The target is a bacterial DUF4160 domain-containing protein.

Target sequence: MGKIRRGGYVFIFWKGDHTPKHVHIFCNNREIAKWNIQDWALMGGSINMKIYKILLELEKEGGFEEYENQSG

Starting nanobody sequence: DVQLQASGGGSVQAGGSLRLSCVASQNILNLYLMGWYRQVPGSQRERVALIADDVTNYAGSVEGRFTISRDNAKNSIYLQMNNLKPEDSAVYYCRADRNEVYWGQGTQVTVSS

A model of the two together, with the target as the first chain:
Amino acid sequence: MGKIRRGGYVFIFWKGDHTPKHVHIFCNNREIAKWNIQDWALMGGSINMKIYKILLELEKEGGFEEYENQSG
Amino acid sequence: DVQLQASGGGSVQAGGSLRLSCVASQNILNLYLMGWYRQVPGSQRERVALIADDVTNYAGSVEGRFTISRDNAKNSIYLQMNNLKPEDSAVYYCRADRNEVYWGQGTQVTVSS
Repeated sequence: MGKIRRGGYVFIFWKGDHTPKHVHIFCNNREIAKWNIQDWALMGGSINMKIYKILLELEKEGGFEEYENQSG
Repeated sequence: DVQLQASGGGSVQAGGSLRLSCVASQNILNLYLMGWYRQVPGSQRERVALIADDVTNYAGSVEGRFTISRDNAKNSIYLQMNNLKPEDSAVYYCRADRNEVYWGQGTQVTVSS
């Protein structure tokens, strides 16, 4: 399980066998959205421009690489 | 409700360049994420380049050769593709996101060796 704090949000991703691979996005300890890291798309909830920018930055930094290639 | 029109594909020799364009039916300032994907027959669409505001992201296989850009006045994004290789041959699709994903029709890029 990975956890990244960025821009006032918490991004939590789980190492498991669930498909599709995704990250949970939290604001003030409340889940506001889920993001599919394989399809690069929103799965549930809603996000804003700031979160889209953070997601691109995290991908560029390799922040999702460990979880993109995982088997369950 | 968002329509995307991609153009600029064609045939070139390896080492050549092409510039793809994608025009949106609404103001792209209202779209959070835009970008380009590509697909070869028998494979899944793969990410090529994405842009959100001033932040860009590239697939490793195209980094340093392709550049995504935005022109808000023309309601468009572009993909400048330099030093093209045969493995870049694919149908290229424009994509836009505002919590919901929108796809354009593809434009064919063919690179011969």

Every structure and outcome here reflects how a prediction model sees the interface, and none is a laboratory measurement.

## Mutant 1

Problem: How does the starting nanobody fare with isoleucine in place of Leu50 (CDR2) and serine in place of Asp97 (CDR3)?

Solution: It comes out about level in the prediction. Isoleucine, similarly hydrophobic, keeps leucine's contacts with target Trp40 and Leu56. Serine trades aspartate's packing against target Tyr52 for a backbone hydrogen bond to it. The start remains the running best.

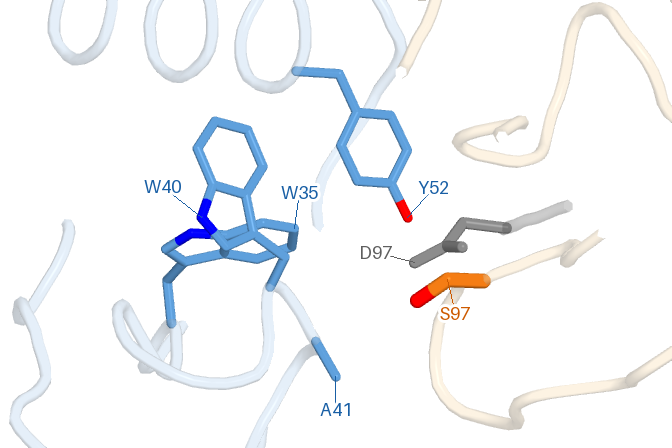
Serine (orange) in place of binder Asp97 (gray), with target Trp35, Trp40, Ala41 and Tyr52 in blue. Dashes in these pictures mark polar contacts in a single prediction; only those that persist from model to model count as bonds in the text.

## Mutant 2

Problem: What if the binder has isoleucine in place of Val55 (CDR2) and arginine in place of Asn99 (CDR3)?

Solution: It is far less likely to bind, by the model, and is set aside without a reliable pose. Val55 normally rests against target Lys53, Leu56 and Glu57. Asn99 touches target Leu42 and Ser46 and forms hydrogen bonds with Ile47 and Tyr52, an arrangement that a long arginine may not fit.

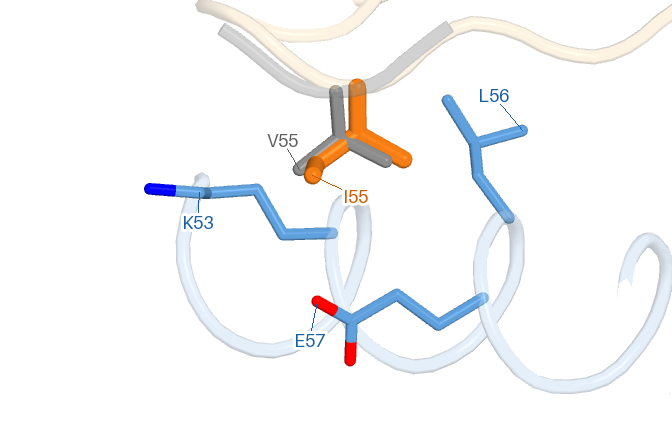
Isoleucine in place of binder Val55, beside target Lys53, Leu56 and Glu57.

## Mutant 3

Problem: What follows from aspartate in place of Ile51 and leucine in place of Ala52, both in CDR2?

Solution: The pair is predicted to destabilize the complex greatly and is dropped. Ile51 only grazes target Leu56, while Ala52 nestles against target Tyr52 and Lys53. Leucine may crowd that helix, or the new charge may disturb the loop, but no dependable structure tells which.

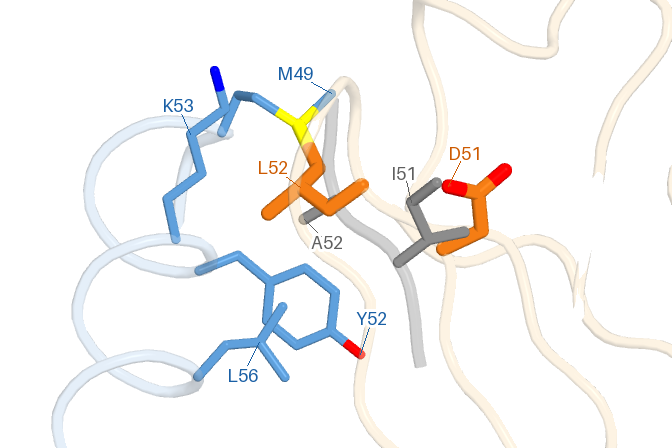
Aspartate and leucine in place of binder Ile51 and Ala52, with target Met49, Tyr52, Lys53 and Leu56.

## Mutant 4

Problem: How does the binder respond to phenylalanine in place of Tyr32 (CDR1) and isoleucine in place of Val55?

Solution: Expected affinity is about unchanged, so the running best stands. In a shifted pose, phenylalanine keeps target Met49 and Tyr52 and exchanges Asn48 for Trp35 and Ile47, plausible partners for a ring without a hydroxyl. Isoleucine retains only target Lys53. Binder Leu33 and Leu50 lose target Leu56, and binder Ala52 moves from target Lys53 to Met49. Gains and losses may cancel.

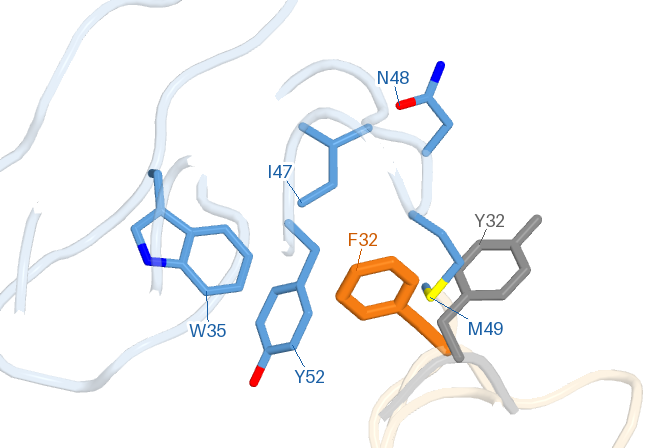
Phenylalanine in place of binder Tyr32, with the old binder overlaid on the new pose, near target Trp35, Ile47, Met49 and Tyr52.

## Mutant 5

Problem: What happens with proline in place of Val55 and alanine in place of Thr56 in CDR2?

Solution: The mutant comes out far behind in the prediction, its placement uncertain, and is not kept. Thr56 bonds to target Lys60 through its backbone, as alanine could too. Proline, however, restricts the backbone and may upset both that bond and valine's former packing along the target helix.

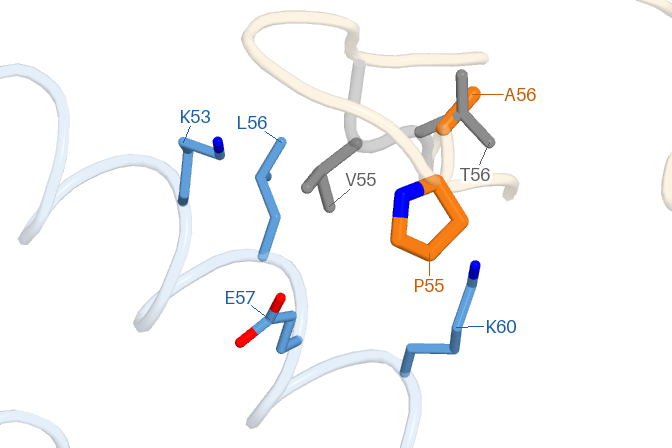
Proline and alanine in place of binder Val55 and Thr56, overlaid on the earlier pose, with target Lys53, Leu56, Glu57 and Lys60.

## Mutant 6

Problem: What does leucine in place of both Ala52 and Val55 do to the binder?

Solution: The result is far inferior by the score, lacks a trustworthy pose and is discarded. Both original side chains lie against the target helix around Lys53. This second setback involving leucine at binder position 52 suggests limited room there, though neither mutant isolates it.

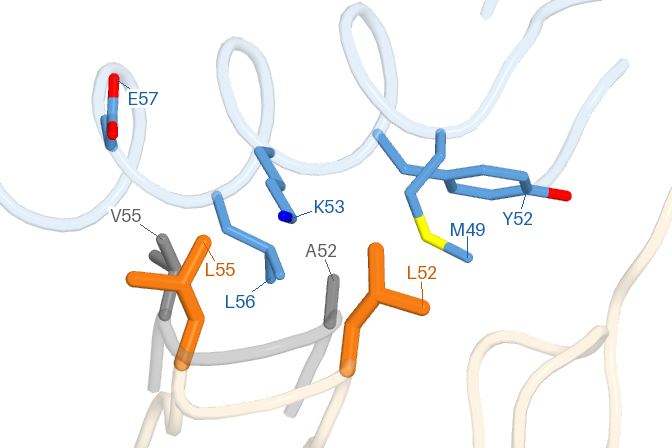
Leucines in place of binder Ala52 and Val55, near target Tyr52, Lys53, Leu56 and Glu57.

## Mutant 7

Problem: How do arginine in place of Asn57 (CDR2) and asparagine in place of Asp97 (CDR3) compare with the running best?

Solution: They are expected to reduce affinity sharply, and neither is retained. Asn57 touches target Leu56 and hydrogen-bonds to its backbone, while Asp97 meets target Tyr52. The new contacts are unresolved, but arginine's bulk and charge may be awkward near target Lys60.

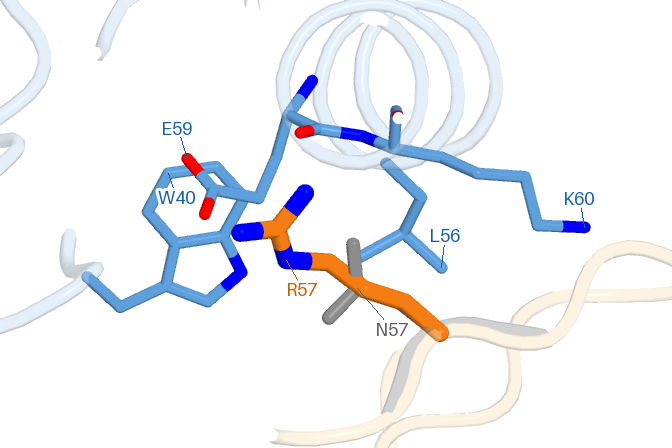
Arginine in place of binder Asn57, overlaid on the earlier pose, with target Trp40, Leu56, Glu59 and Lys60.

## Mutant 8

Problem: What about a binder with aspartate in place of Asn57 and phenylalanine in place of Arg95 (CDR3)?

Solution: By the model, binding is much less likely, with no settled pose, so the start is kept. Both original side chains hydrogen-bond to the target backbone, Asn57 at Leu56 and Arg95 at Asp39 and Trp40. Neither replacement side chain can donate such bonds, which may explain the loss.

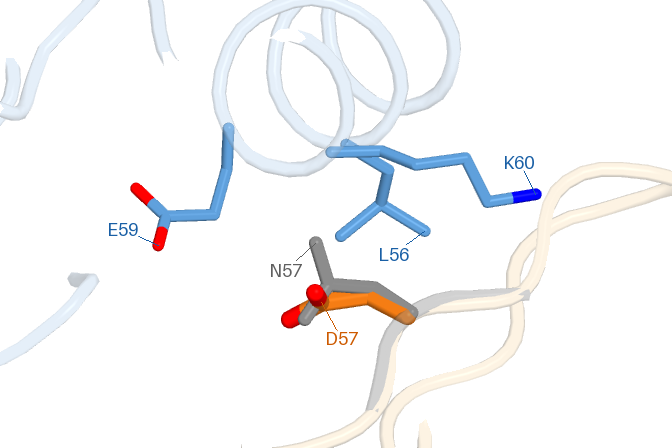
Aspartate in place of binder Asn57, overlaid on the earlier pose, with target Leu56, Glu59 and Lys60.

## Mutant 9

Problem: Where does the binder stand with glutamate in place of Tyr32 and threonine in place of Ile51?

Solution: It is inferior by the score and is passed over. Glutamate keeps target Met49 and Tyr52 but loses Asn48, and threonine, like isoleucine, hardly reaches target Leu56. Although binder Asp97 gains a hydrogen bond to target Tyr52, a charge probably suits this largely nonpolar patch less than a ring does.

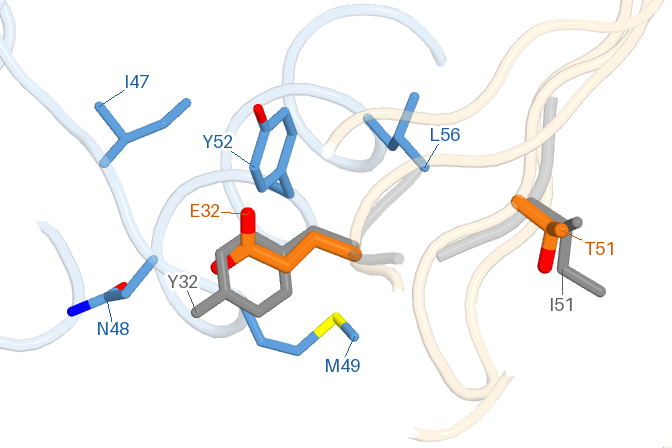
Glutamate and threonine in place of binder Tyr32 and Ile51, with target Asn48, Met49, Tyr52 and Leu56.

## Mutant 10

Problem: What is the effect of tyrosine in place of Thr56 and leucine in place of Arg95 in the binder?

Solution: Strong destabilization is predicted, with no credible pose, and both are dropped. Leucine cannot reproduce arginine's bonds to the backbone of target Asp39 and Trp40. A bulky tyrosine might also displace the backbone bond to target Lys60.

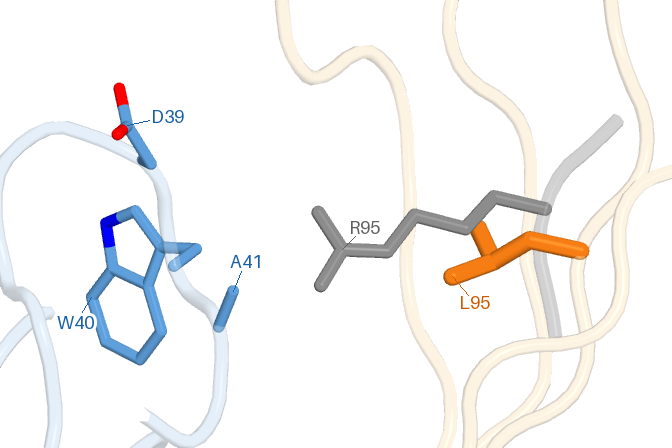
Leucine in place of binder Arg95, beside target Asp39, Trp40 and Ala41.

## Mutant 11

Problem: What if CDR2 carries proline in place of Leu50 and threonine in place of Asp54?

Solution: This is expected to reduce affinity, so the running best holds. Proline keeps target Trp40 but loses Leu56, and neutral threonine gives up the salt bridge to target Lys53. As the pose shifts, binder Tyr37 and Asn57 reach target Trp40, and binder Ala52 reaches target Met49. These gains apparently cannot offset a looser hold on the helix, where binder Leu33 also leaves target Leu56, and binder Ala52 and Val55 leave target Lys53.

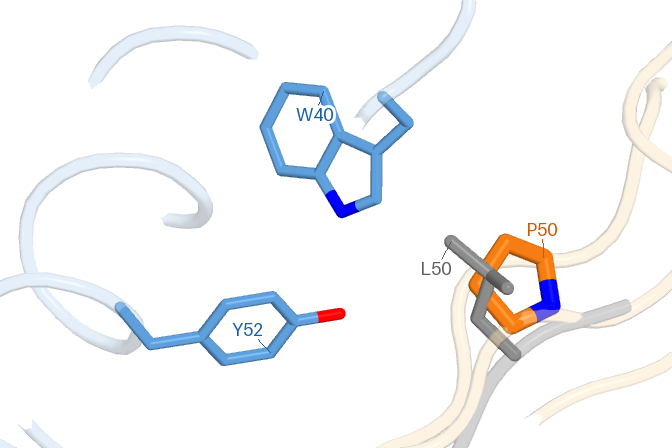
Proline in place of binder Leu50, with the old binder overlaid on the new pose, near target Trp40 and Tyr52.

## Mutant 12

Problem: How does the binder do with leucine in place of Asp54 and aspartate in place of Asn99?

Solution: It falls far behind in the prediction, cannot be placed reliably and is set aside. Leucine cannot form the salt bridge with target Lys53, and aspartate lacks the amide that probably donates to the backbone of target Ile47. Either loss could matter.

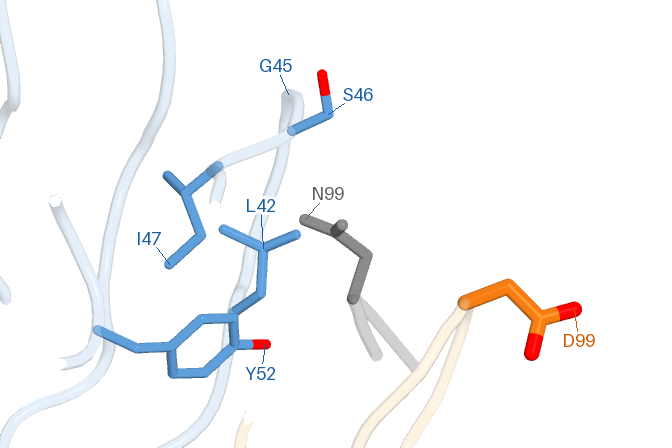
Aspartate in place of binder Asn99, overlaid on the earlier pose, with target Leu42, Ser46, Ile47 and Tyr52.

## Mutant 13

Problem: What comes of serine in place of Tyr32 and valine in place of Arg95 in the binder?

Solution: Expected affinity drops steeply, and neither mutation is adopted. No clear pose emerges, but serine is probably too small to cover target Met49 and Tyr52 as the ring does, and valine cannot supply arginine's bonds to the target backbone.

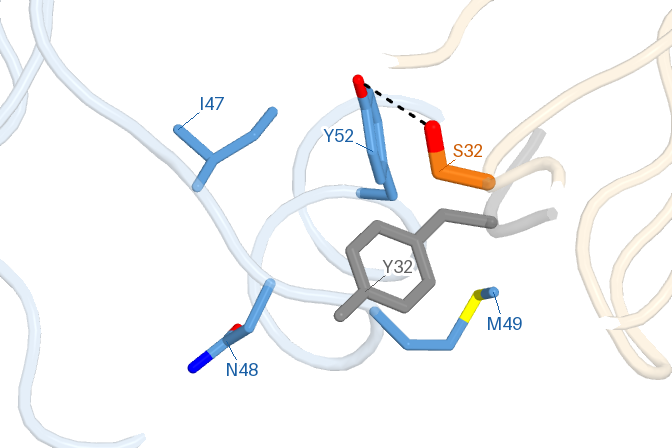
Serine in place of binder Tyr32, near target Ile47, Asn48, Met49 and Tyr52.

## Mutant 14

Problem: How does the model judge a binder with tryptophan in place of Asp54 and threonine in place of Asp97?

Solution: It finds binding far less likely, with no firm pose, and the start stays. Tryptophan replaces a salt-bridge partner of target Lys53 with a large neutral ring, while branched threonine may sit differently against target Tyr52. Their effects cannot be separated.

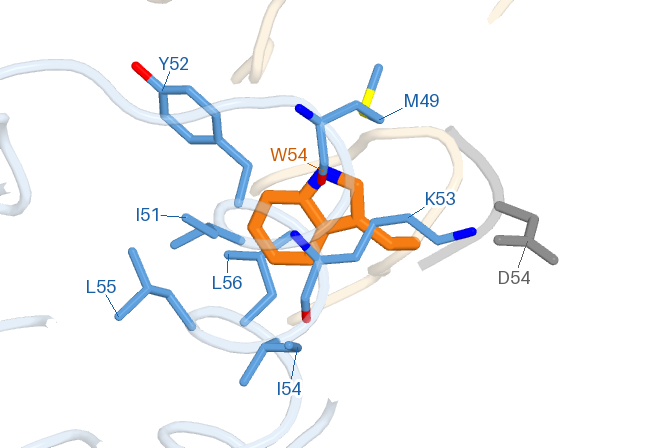
Tryptophan in place of binder Asp54, overlaid on the earlier pose, with target Met49, Tyr52, Lys53 and Leu56.

## Mutant 15

Problem: What results from phenylalanine in place of Leu33 (CDR1) and isoleucine in place of Val55 (CDR2)?

Solution: The pair is predicted to destabilize the complex severely, leaving its geometry uncertain, and is discarded. Leu33 fits against target Tyr52 and Leu56, where a rigid ring may be too large. Because the same isoleucine is tolerated in mutant 4, suspicion falls mainly on phenylalanine.

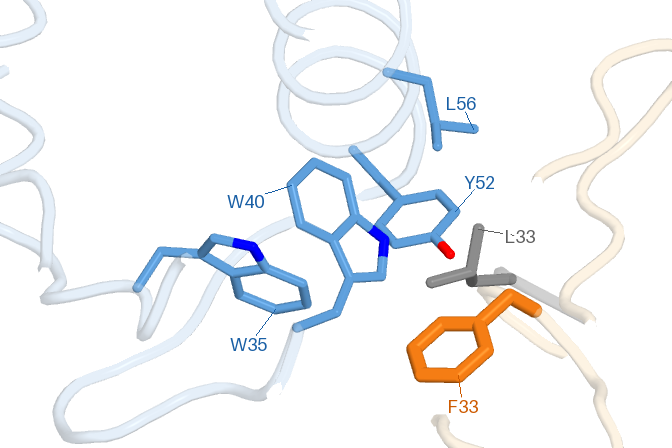
Phenylalanine in place of binder Leu33, among target Trp35, Trp40, Tyr52 and Leu56.

## Mutant 16

Problem: What if valine stands in place of both Asp53 (CDR2) and Arg95 (CDR3)?

Solution: By the score this is far inferior, with no convincing pose, and the start remains the running best. Asp53 contacts target Met49 and forms a salt bridge with Lys53. Valine can replace neither that bridge nor arginine's hydrogen bonds, so two polar anchors probably go together.

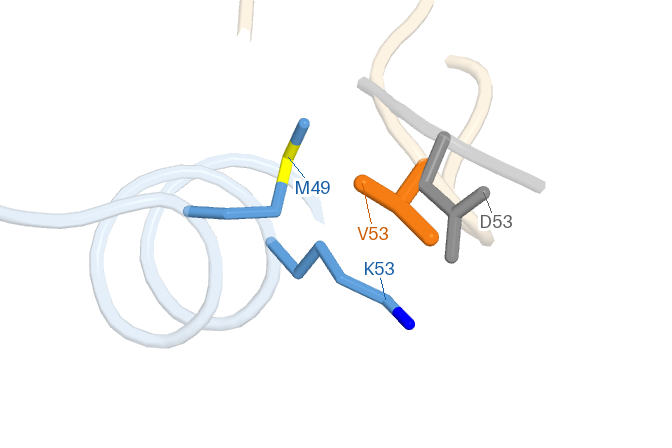
Valine in place of binder Asp53, overlaid on the earlier pose, with target Met49 and Lys53.

## Mutant 17

Problem: What happens with glycine in place of Leu31 (CDR1) and leucine in place of Asn57 (CDR2)?

Solution: The pair is expected to enhance affinity, making this the running best. Leucine gives up asparagine's hydrogen bond but extends its packing from target Leu56 to Glu59 and Lys60, plausibly along their hydrocarbon stems. Position 31 stays marginal, brushing target Met49 and now Tyr52, while binder Asp97 gains a hydrogen bond to target Tyr52. The wider packing is a likely cause, though glycine's flexibility may contribute.

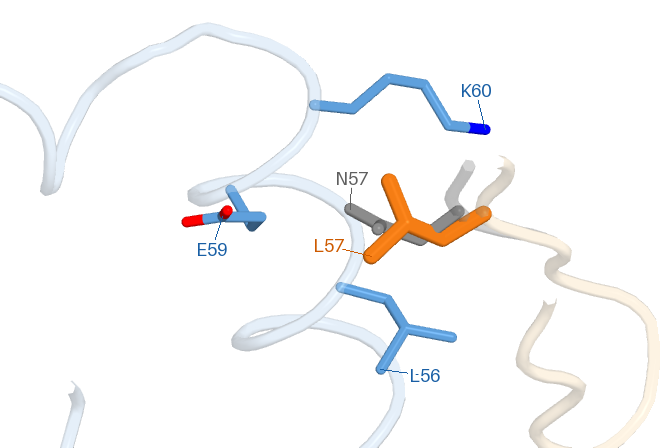
Leucine in place of binder Asn57, beside target Leu56, Glu59 and Lys60.

## Mutant 18

Problem: With binder Gly31 and Leu57 carried forward, what do glutamate in place of Asp53 and isoleucine in place of Glu100 (CDR3) do?

Solution: The mutant comes out ahead in the prediction, and both are kept. Glutamate preserves the contact with target Met49 and the salt bridge to Lys53, though it no longer packs against that lysine. Position 100 has no consistent target contact before or after. The contacts do not explain this gain.

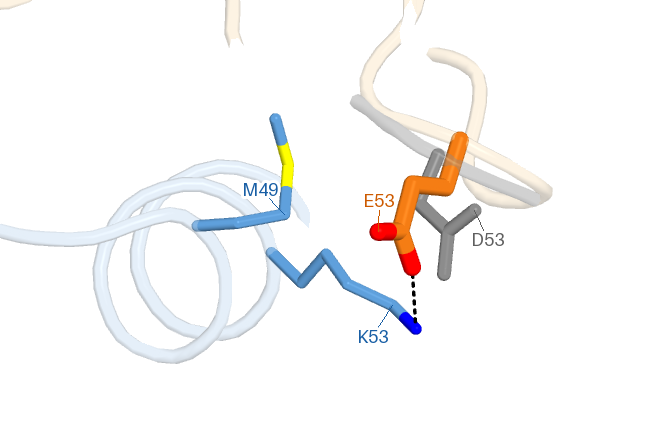
Glutamate in place of binder Asp53, beside target Met49 and Lys53.

## The overall best

Mutant 18 is the overall best, far ahead of the start in the prediction and with a confidently modelled interface. It carries glycine in place of Leu31, glutamate in place of Asp53, leucine in place of Asn57 and isoleucine in place of Glu100.

Final sequence: DVQLQASGGGSVQAGGSLRLSCVASQNILNGYLMGWYRQVPGSQRERVALIAEDVTLYAGSVEGRFTISRDNAKNSIYLQMNNLKPEDSAVYYCRADRNIVYWGQGTQVTVSS

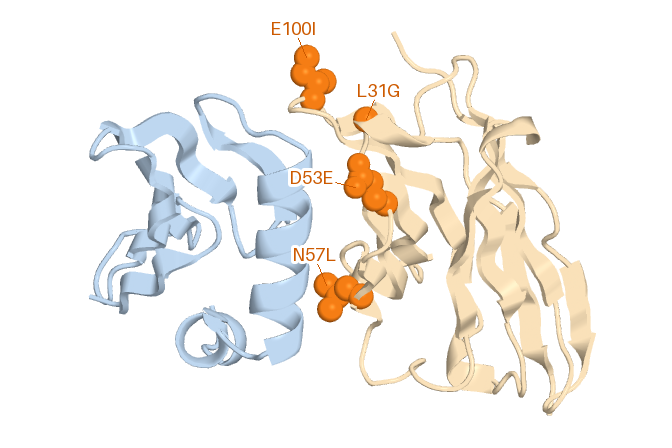
The final complex, with the target pale blue, the binder pale orange and side chains that differ from the start as orange spheres.

## What this target wants

Since the mutations come in pairs, preferences at single positions are inferences. Along the target helix, the predictions favor medium-sized aliphatic side chains: binder Leu33, Leu50, Val55 and Leu57 gather around target Leu56, with Leu50 also reaching target Trp40. Complementary charges flank this patch, as binder Glu53 and Asp54 pair with target Lys53, and framework Arg47 with target Glu59.

They also favor keeping the hydrogen bonds from binder Arg95 and Asn99 to the backbone of target Trp40 and Ile47 respectively, from binder Asp97 to target Tyr52, and from the backbone of binder Thr56 to target Lys60. An aromatic ring fares best at binder position 32, although it is not among the final design's main contacts.

In the binder, the predictions argue against extra bulk at 33 or 52, proline at 50 or 55, a charge at 57, loss of the acid at 53 or 54, and replacement of Arg95 or Asn99.